The target is an IS200-like transposase from Eubacteriales.

Target sequence: MKIRRERHRVWSLSYHAVFVVKYRKPCITDEIADFLLDEMRHLLEGWGGELIEGKADRDHLHLLFSLPPDKELARYIGLMKQVSARQVRKKYKEQLKEYLWGDSFWTDGYYLGSTGGANLEVIEEYIKKQGQPKRKYVRKSELS

Starting binder: DELVERYHREAMAIVRRAADPDATDEDLEEGTEEIRRLYREMAAVATPDQEEALYKILLAGTYLIALIAKRRQ

The predicted pose of the binder on its target:
């Protein structure tokens, strides 16, 4: 018996990301959390990925997700942030006016780890080392 | 800085307990709540130059979420 993969032999890669609300404003209600996670799921599925797990708190969003290897991570993280910020501010404009002004929602950048980093020693080194998450931090404009 | 090091040690202790092979699903869930409380405590006193340290605590929480997700599979 043979397994067929219609798309080219592309294996998904898994990532951890944390998106933090600008100024750490605690504006993510349960309803906004559901909306944001649904937006992330929709976007990821459209790109051939998957939202594996998502959790929100008052000022941040944990995402465990996958993307096909041919999707450049920095670009799609940027799209996730830009699109979700636009949609959440559009839908919850009046509620969010008390917390945020201007057109931003998330802080600049993101922090990234791979799910292959479930090794305790890797996580410990990550927490102890200065700047390592920031070294993987890619500005919105992509470093030239 | 002593404050950052203390919070990071505590976050790491939470992760180590949750990574114990004998940890239950309830232990992992409690670990995520402990990380949330730790983040809030540090965020209340953190200065702008300590943003990276706060993100490290949040990423410890994301690691616990990944462990929970792995158990569902």
């Amino acid at each position: 018996m043979k397994i067929r993969r219609e798309r080219h032999r592309v294996w998904s890669l898994s990532y951890h990301a944390v998106f933090v609300v600008k100024y750490r404003k605690p504006c993510i209600t349960d309803e906004i959390a559901d909306f944001l996670l649904d937006e992330m799921r929709h976007l990821l599925e459209g790109w051939g990925g998957e939202l594996i797990e998502g959790k929100a708190d008052r000022d941040h969003l944990h995402l465990l997700f996958s993307l096909p290897p041919d999707k450049e991570l920095a670009r799609y993280i940027g799209l996730m942030k830009q699109v979700s910020a636009r949609q959440v501010r559009k839908k919850y404009k009046e509620q969010l006016k008390e917390y945020l002004w201007g057109d931003s929602f998330w802080t600049d950048g993101y922090y990234l780890g791979s799910t292959g980093g479930a090794n305790l020693e890797v996580i410990e080194e990550y927490i102890k080392k200065q700047g390592q998450p920031k070294r993987k931090y890619v500005r919105k404009s992509e470093l030239s | 800085d002593e404050l950052v090091e203390r919070y990071h040690r505590e976050a790491m202790a939470i992760v180590r307990r949750a990574a114990d092979p004998d940890a239950t699903d309830e232990d992992l869930e409690e670990g995520t709540e402990e990380i949330r409380r730790l983040y809030r405590e540090m965020a209340a006193v953190a200065t702008p130059d300590q943003e990276e340290a706060l993100y490290k605590i949040l990423l410890a929480g994301t690691y616990l979420i990944a462990l929970i997700a792995k158990r569902r599979q």

Every structure and every change in binding described here is computed, not measured.

## Position 16

Binder R16, on helix 1, forms a salt bridge with target E124 but lies near the like-charged K128. Is R16→A predicted to disrupt association? No, association is about the same, and the starting binder remains the incumbent. Alanine makes no lasting contact, so losing the attraction may be offset by losing the repulsion.

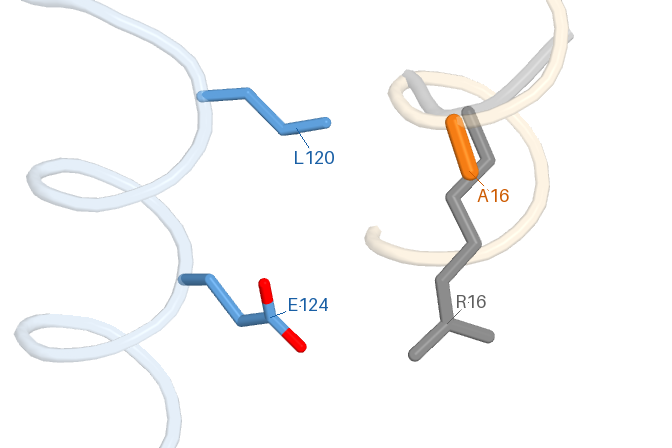
R16→A near target L120 and E124, with the old side chain gray, the new one orange and target residues blue. Throughout, dashed lines are the polar contacts of just the one model drawn; a bond that most other predictions lack is treated as absent in the text.

## Positions 52 and 62

On binder helix 3, E52 hydrogen-bonds to the target's G131 backbone, while T62 rests against target H16 and hydrogen-bonds to H62. Does E52→Y + T62→H hurt predicted binding? Yes, badly, and the variant has no reliable placement. Histidine may crowd the target's histidines, but either edit could be responsible.

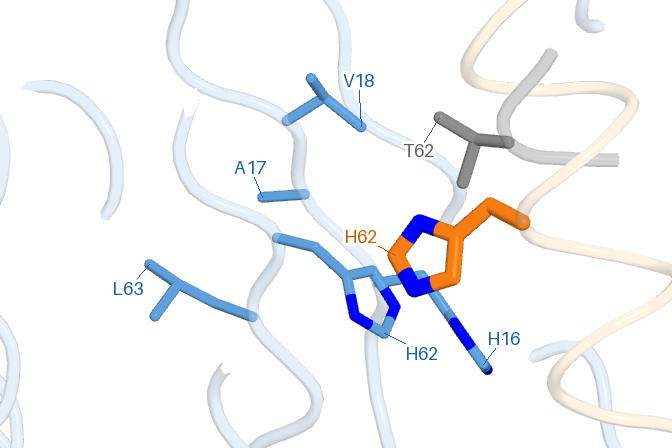
T62→H with target H16, V18 and H62.

## Position 59

Binder L59, on helix 3, nestles against target V18, Y111 and Y126. Would L59→R leave binding unaffected? No, predicted binding drops sharply, with no dependable binding mode. A long, charged side chain probably suits this hydrophobic patch poorly.

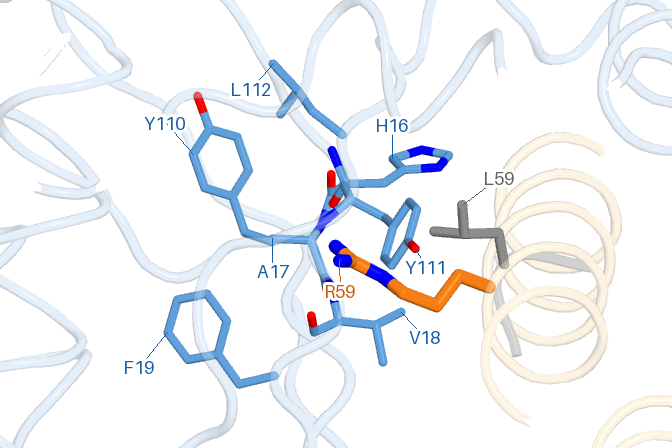
L59→R overlaid on the earlier pose, with target V18, Y110 and Y111.

## Positions 56 and 62

Binder K56, on helix 3, touches target I127 and hydrogen-bonds to the I127 and K129 backbones; T62 meets target H16 and H62. Does K56→Q + T62→S help or hurt? Neither, by prediction, so the incumbent stays. Glutamine lies against target Y126, I127 and Q130, and serine keeps the bond to H62. These polar replacements seem to preserve enough of the fit.

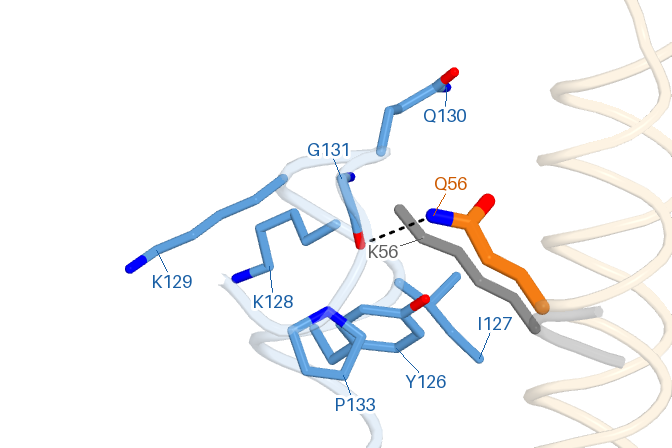
K56→Q with target Y126, I127 and Q130.

## Positions 36 and 40

Binder R36 and R40, on helix 2, both form salt bridges with target D57. Does R36→Y + R40→F strengthen, weaken or preserve binding? It roughly preserves it, by this estimate, and is not kept. However, the binder docks differently: Y36 meets target W47 and L79, and F40 meets L79, Q82 and V83. The aromatics apparently favor another surface, so this says little about their fit at the original site.

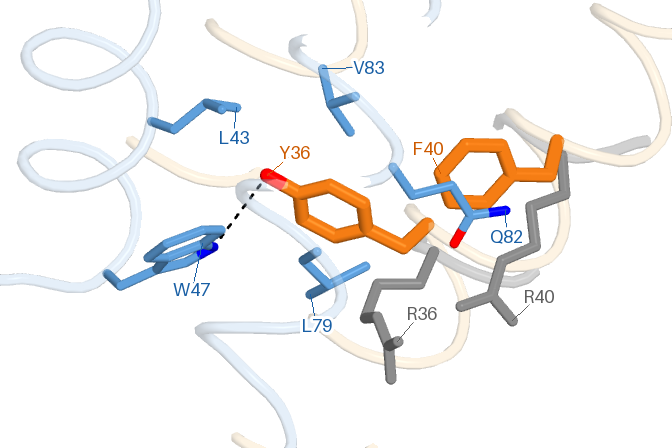
R36→Y + R40→F, with the old binder overlaid on the new pose, near target W47, L79, Q82 and V83.

## Positions 39 and 51

Binder Y39, on helix 2, hydrogen-bonds to target D59 and leans on D59 and H60; E51, on helix 3, pairs with target R24. After Y39→V + E51→G, does predicted binding go down? Yes, steeply, and the placement becomes uncertain. Neither replacement can make the original polar contact, and either loss might explain the fall.

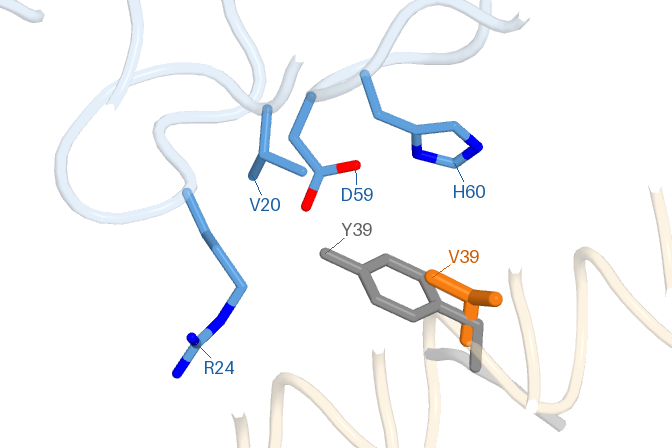
Y39→V overlaid on the earlier pose, with target R24, D59 and H60.

## Positions 59 and 62

Binder L59 contacts target V18, Y111 and Y126, and T62 contacts target H16 and H62. Is L59→A + T62→S predicted to disrupt association? No, it promotes association, and this variant becomes the incumbent. Alanine still touches both tyrosines, serine retains threonine's partners, and binder A66 now reaches target A118. Smaller side chains may let helix 3 settle better, though neither edit is tested alone.

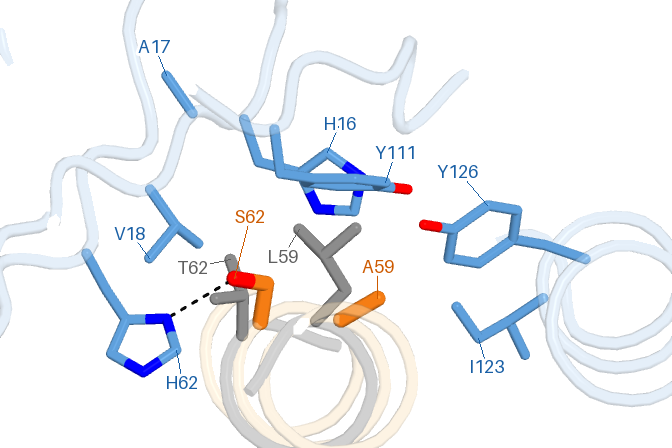
L59→A + T62→S with target H16, H62, Y111 and Y126.

## Position 56

In the incumbent, K56 lies along target Y126 and I127 and hydrogen-bonds to the K129 backbone. Does K56→E hurt predicted binding? Yes, severely. Glutamate shifts toward target Q130 and G131, bonding to the latter's backbone, and binder R36 loses its salt bridge with target D57. Negative charge probably sits badly by the backbone carbonyls at the end of this target helix, where lysine or glutamine can be accommodated.

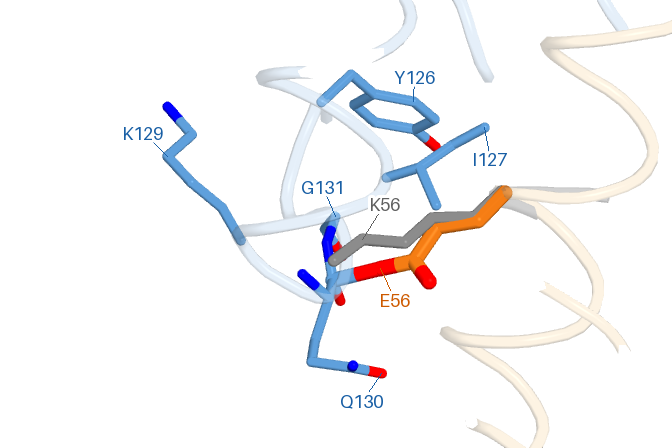
K56→E with target Y126, I127, K129 and G131.

## Positions 55 and 61

On binder helix 3, Y55 presses against target V20, Y110 and Y111, while G61 only grazes target H62. Would Y55→Q + G61→P leave binding unaffected? No, predicted binding falls a long way, and no convincing complex forms. Removing the ring could leave a gap, and proline could kink the helix; their effects cannot be separated.

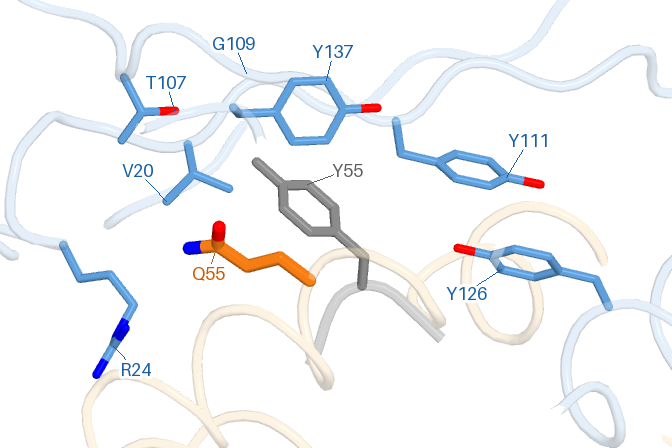
Y55→Q overlaid on the earlier pose, with target V20, Y111 and Y137.

## Positions 39 and 62

Binder Y39 engages target D59 and H60, while S62 touches target H16 and hydrogen-bonds to H62. Does Y39→V + S62→A help or hurt? It hurts predicted binding greatly, leaving the docking unresolved. Each edit removes a hydrogen-bonding hydroxyl. Y39→V also appears in an earlier large drop, which casts suspicion on it without clearing S62→A.

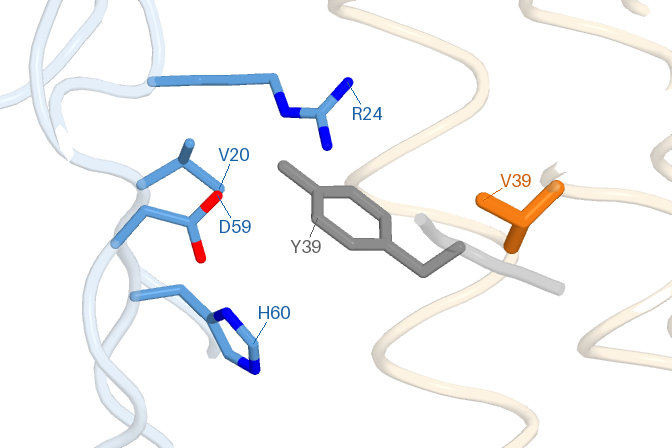
Y39→V with target R24, D59 and H60.

## Positions 66 and 67

Binder A66 and L67, late in helix 3, both touch target A118. Does A66→I + L67→N strengthen, weaken or preserve binding? It weakens it greatly, by this estimate, with no trustworthy placement. Isoleucine may be too bulky, or asparagine too polar, for this close nonpolar contact.

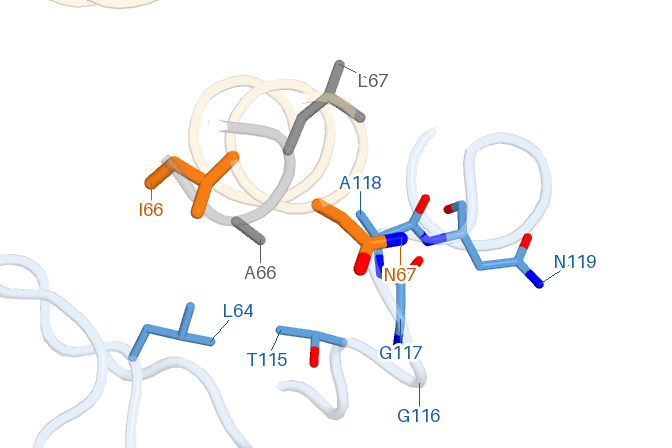
A66→I + L67→N overlaid on the earlier pose, with target T115, A118 and N119.

## Positions 56 and 59

Binder K56 contacts target Y126, I127 and the K129 backbone, and A59 touches target Y111 and Y126. After K56→M + A59→L, does predicted binding go down? Yes, far down. Methionine touches target Y110, Y126 and I127 but loses the backbone bond, and leucine only brushes V18, Y110 and L112. The lost bond or the added bulk may unseat the helix, although the starting binder accommodates leucine.

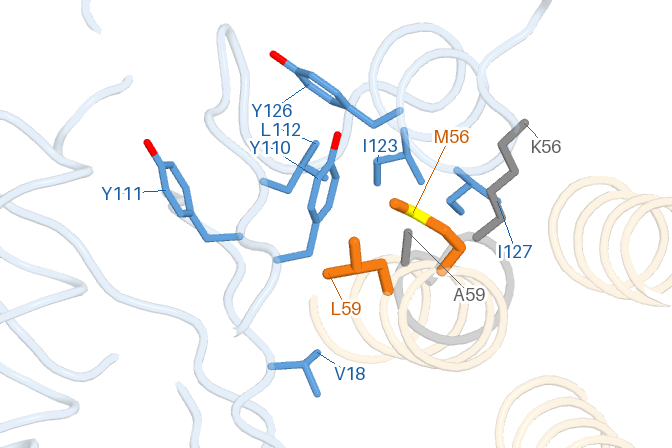
K56→M + A59→L with target Y110, Y111, Y126 and I127.

## Position 43

Binder A43, on helix 2, makes only glancing contact with target R24. Is A43→N predicted to disrupt association? No, it promotes association, giving a new incumbent. Asparagine hydrogen-bonds to both target R24 and D59. Its amide can accept and donate hydrogen bonds, which probably suits these oppositely charged residues. The gain comes even though binder R40 loses its salt bridge with target D57.

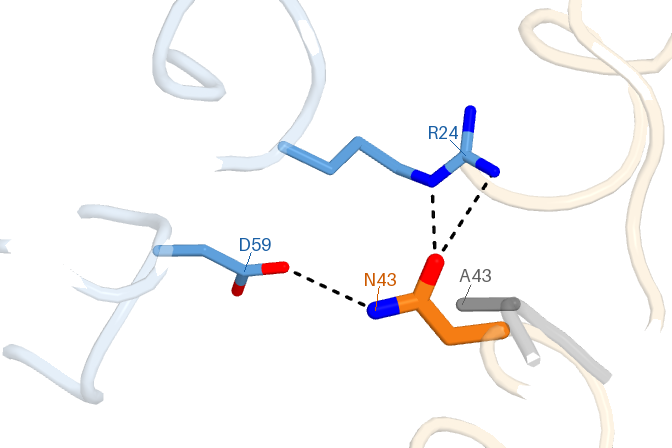
A43→N with target R24 and D59.

## Positions 51 and 61

In the incumbent, E51 hydrogen-bonds to target T107 and Y137, and G61 just skims target H62. Does E51→D + G61→R hurt predicted binding? No, it helps, and both edits are carried forward. Aspartate forms a salt bridge with target R24 and still touches Y137. Arginine lies against target H62 and hydrogen-bonds to it, while binder S62 gives up that bond. Binder R40 also regains target D57. Better charge pairing or a fuller, more stable helix could explain the gain.

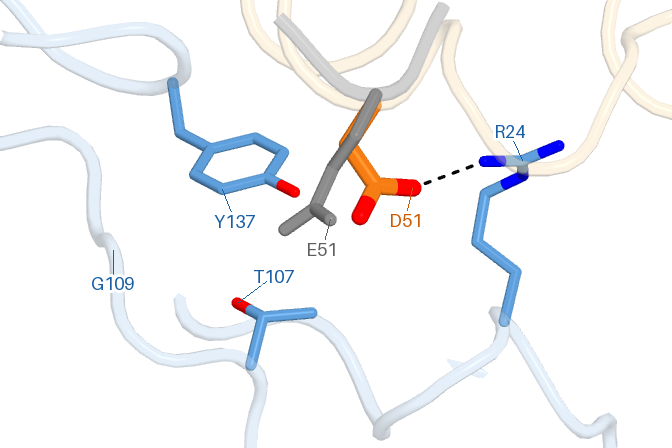
E51→D with target R24, T107 and Y137.

## Position 63

Binder Y63, on helix 3, rests against target N119, L120 and I123 and hydrogen-bonds to the L120 backbone. Would Y63→F leave binding unaffected? No, predicted binding drops. Phenylalanine touches target A118, N119 and I123 but loses L120. The hydroxyl probably anchors the ring there.

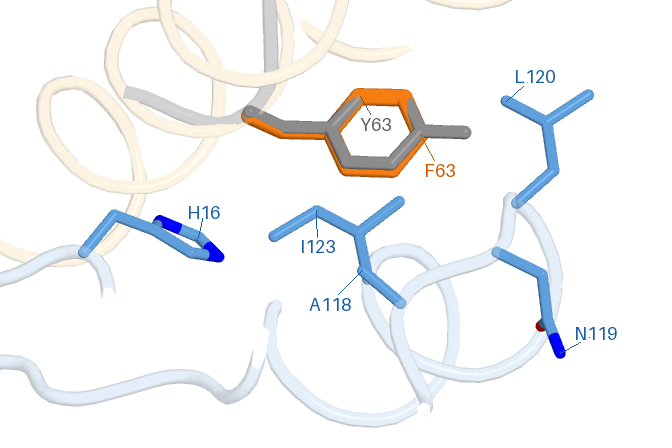
Y63→F with target A118, N119, L120 and I123.

## Position 39

Binder Y39 still hydrogen-bonds to target D59 and lies against D59 and H60. Does Y39→L help or hurt? It hurts predicted binding heavily, and the variant finds no reliable position. As with valine, an aliphatic side chain apparently cannot replace tyrosine, though ring and hydroxyl are lost together and either may matter.

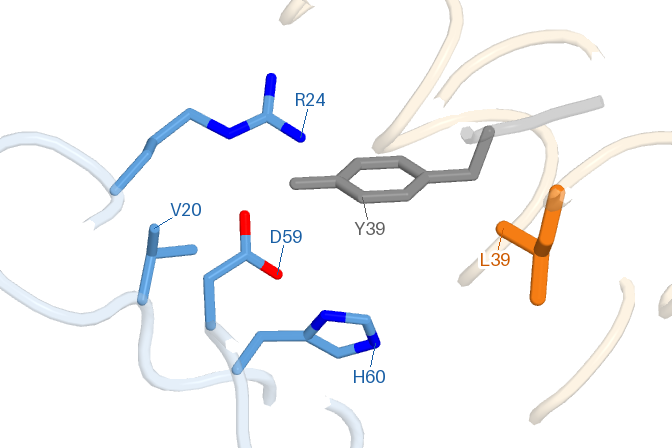
Y39→L with target R24, D59 and H60.

## The resulting binder

The best design carries A43→N + E51→D + L59→A + G61→R + T62→S. It is predicted to bind far better than the starting binder, with a confidently modelled interface.

Final binder: DELVERYHREAMAIVRRAADPDATDEDLEEGTEEIRRLYREMNAVATPDQDEALYKILAARSYLIALIAKRRQ

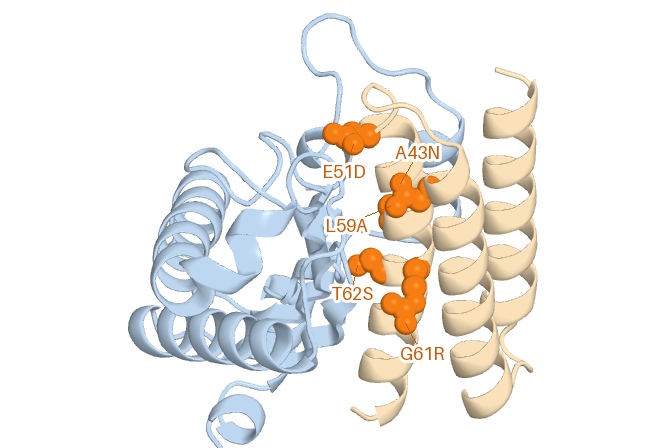
The final complex, with the target pale blue, the binder pale orange and side chains that differ from the start as orange spheres.

## What this target wants

The predictions favor an interface carried by binder helix 3, with polar support from helix 2. Single edits give the clearest guidance: tyrosine at binder 39 for target D59 and H60, asparagine at 43 to link target R24 and D59, and tyrosine at 63 for the target's L120 backbone. Lysine suits binder 56, with glutamine apparently tolerated.

Paired edits support, less firmly, small side chains at binder 59 and 62, with a hydroxyl at 62, along with aspartate at 51 for target R24 and arginine at 61 for target H62. They also suggest keeping binder Y55 against target V20 and Y111, and leaving A66 and L67 alone. Binder R16 appears dispensable.

The predictions argue against arginine at binder 59, glutamate at 56, aliphatic residues at 39 and phenylalanine at 63. Proline within helix 3 is suspect, and aromatics at both 36 and 40 risk sending the binder to another surface.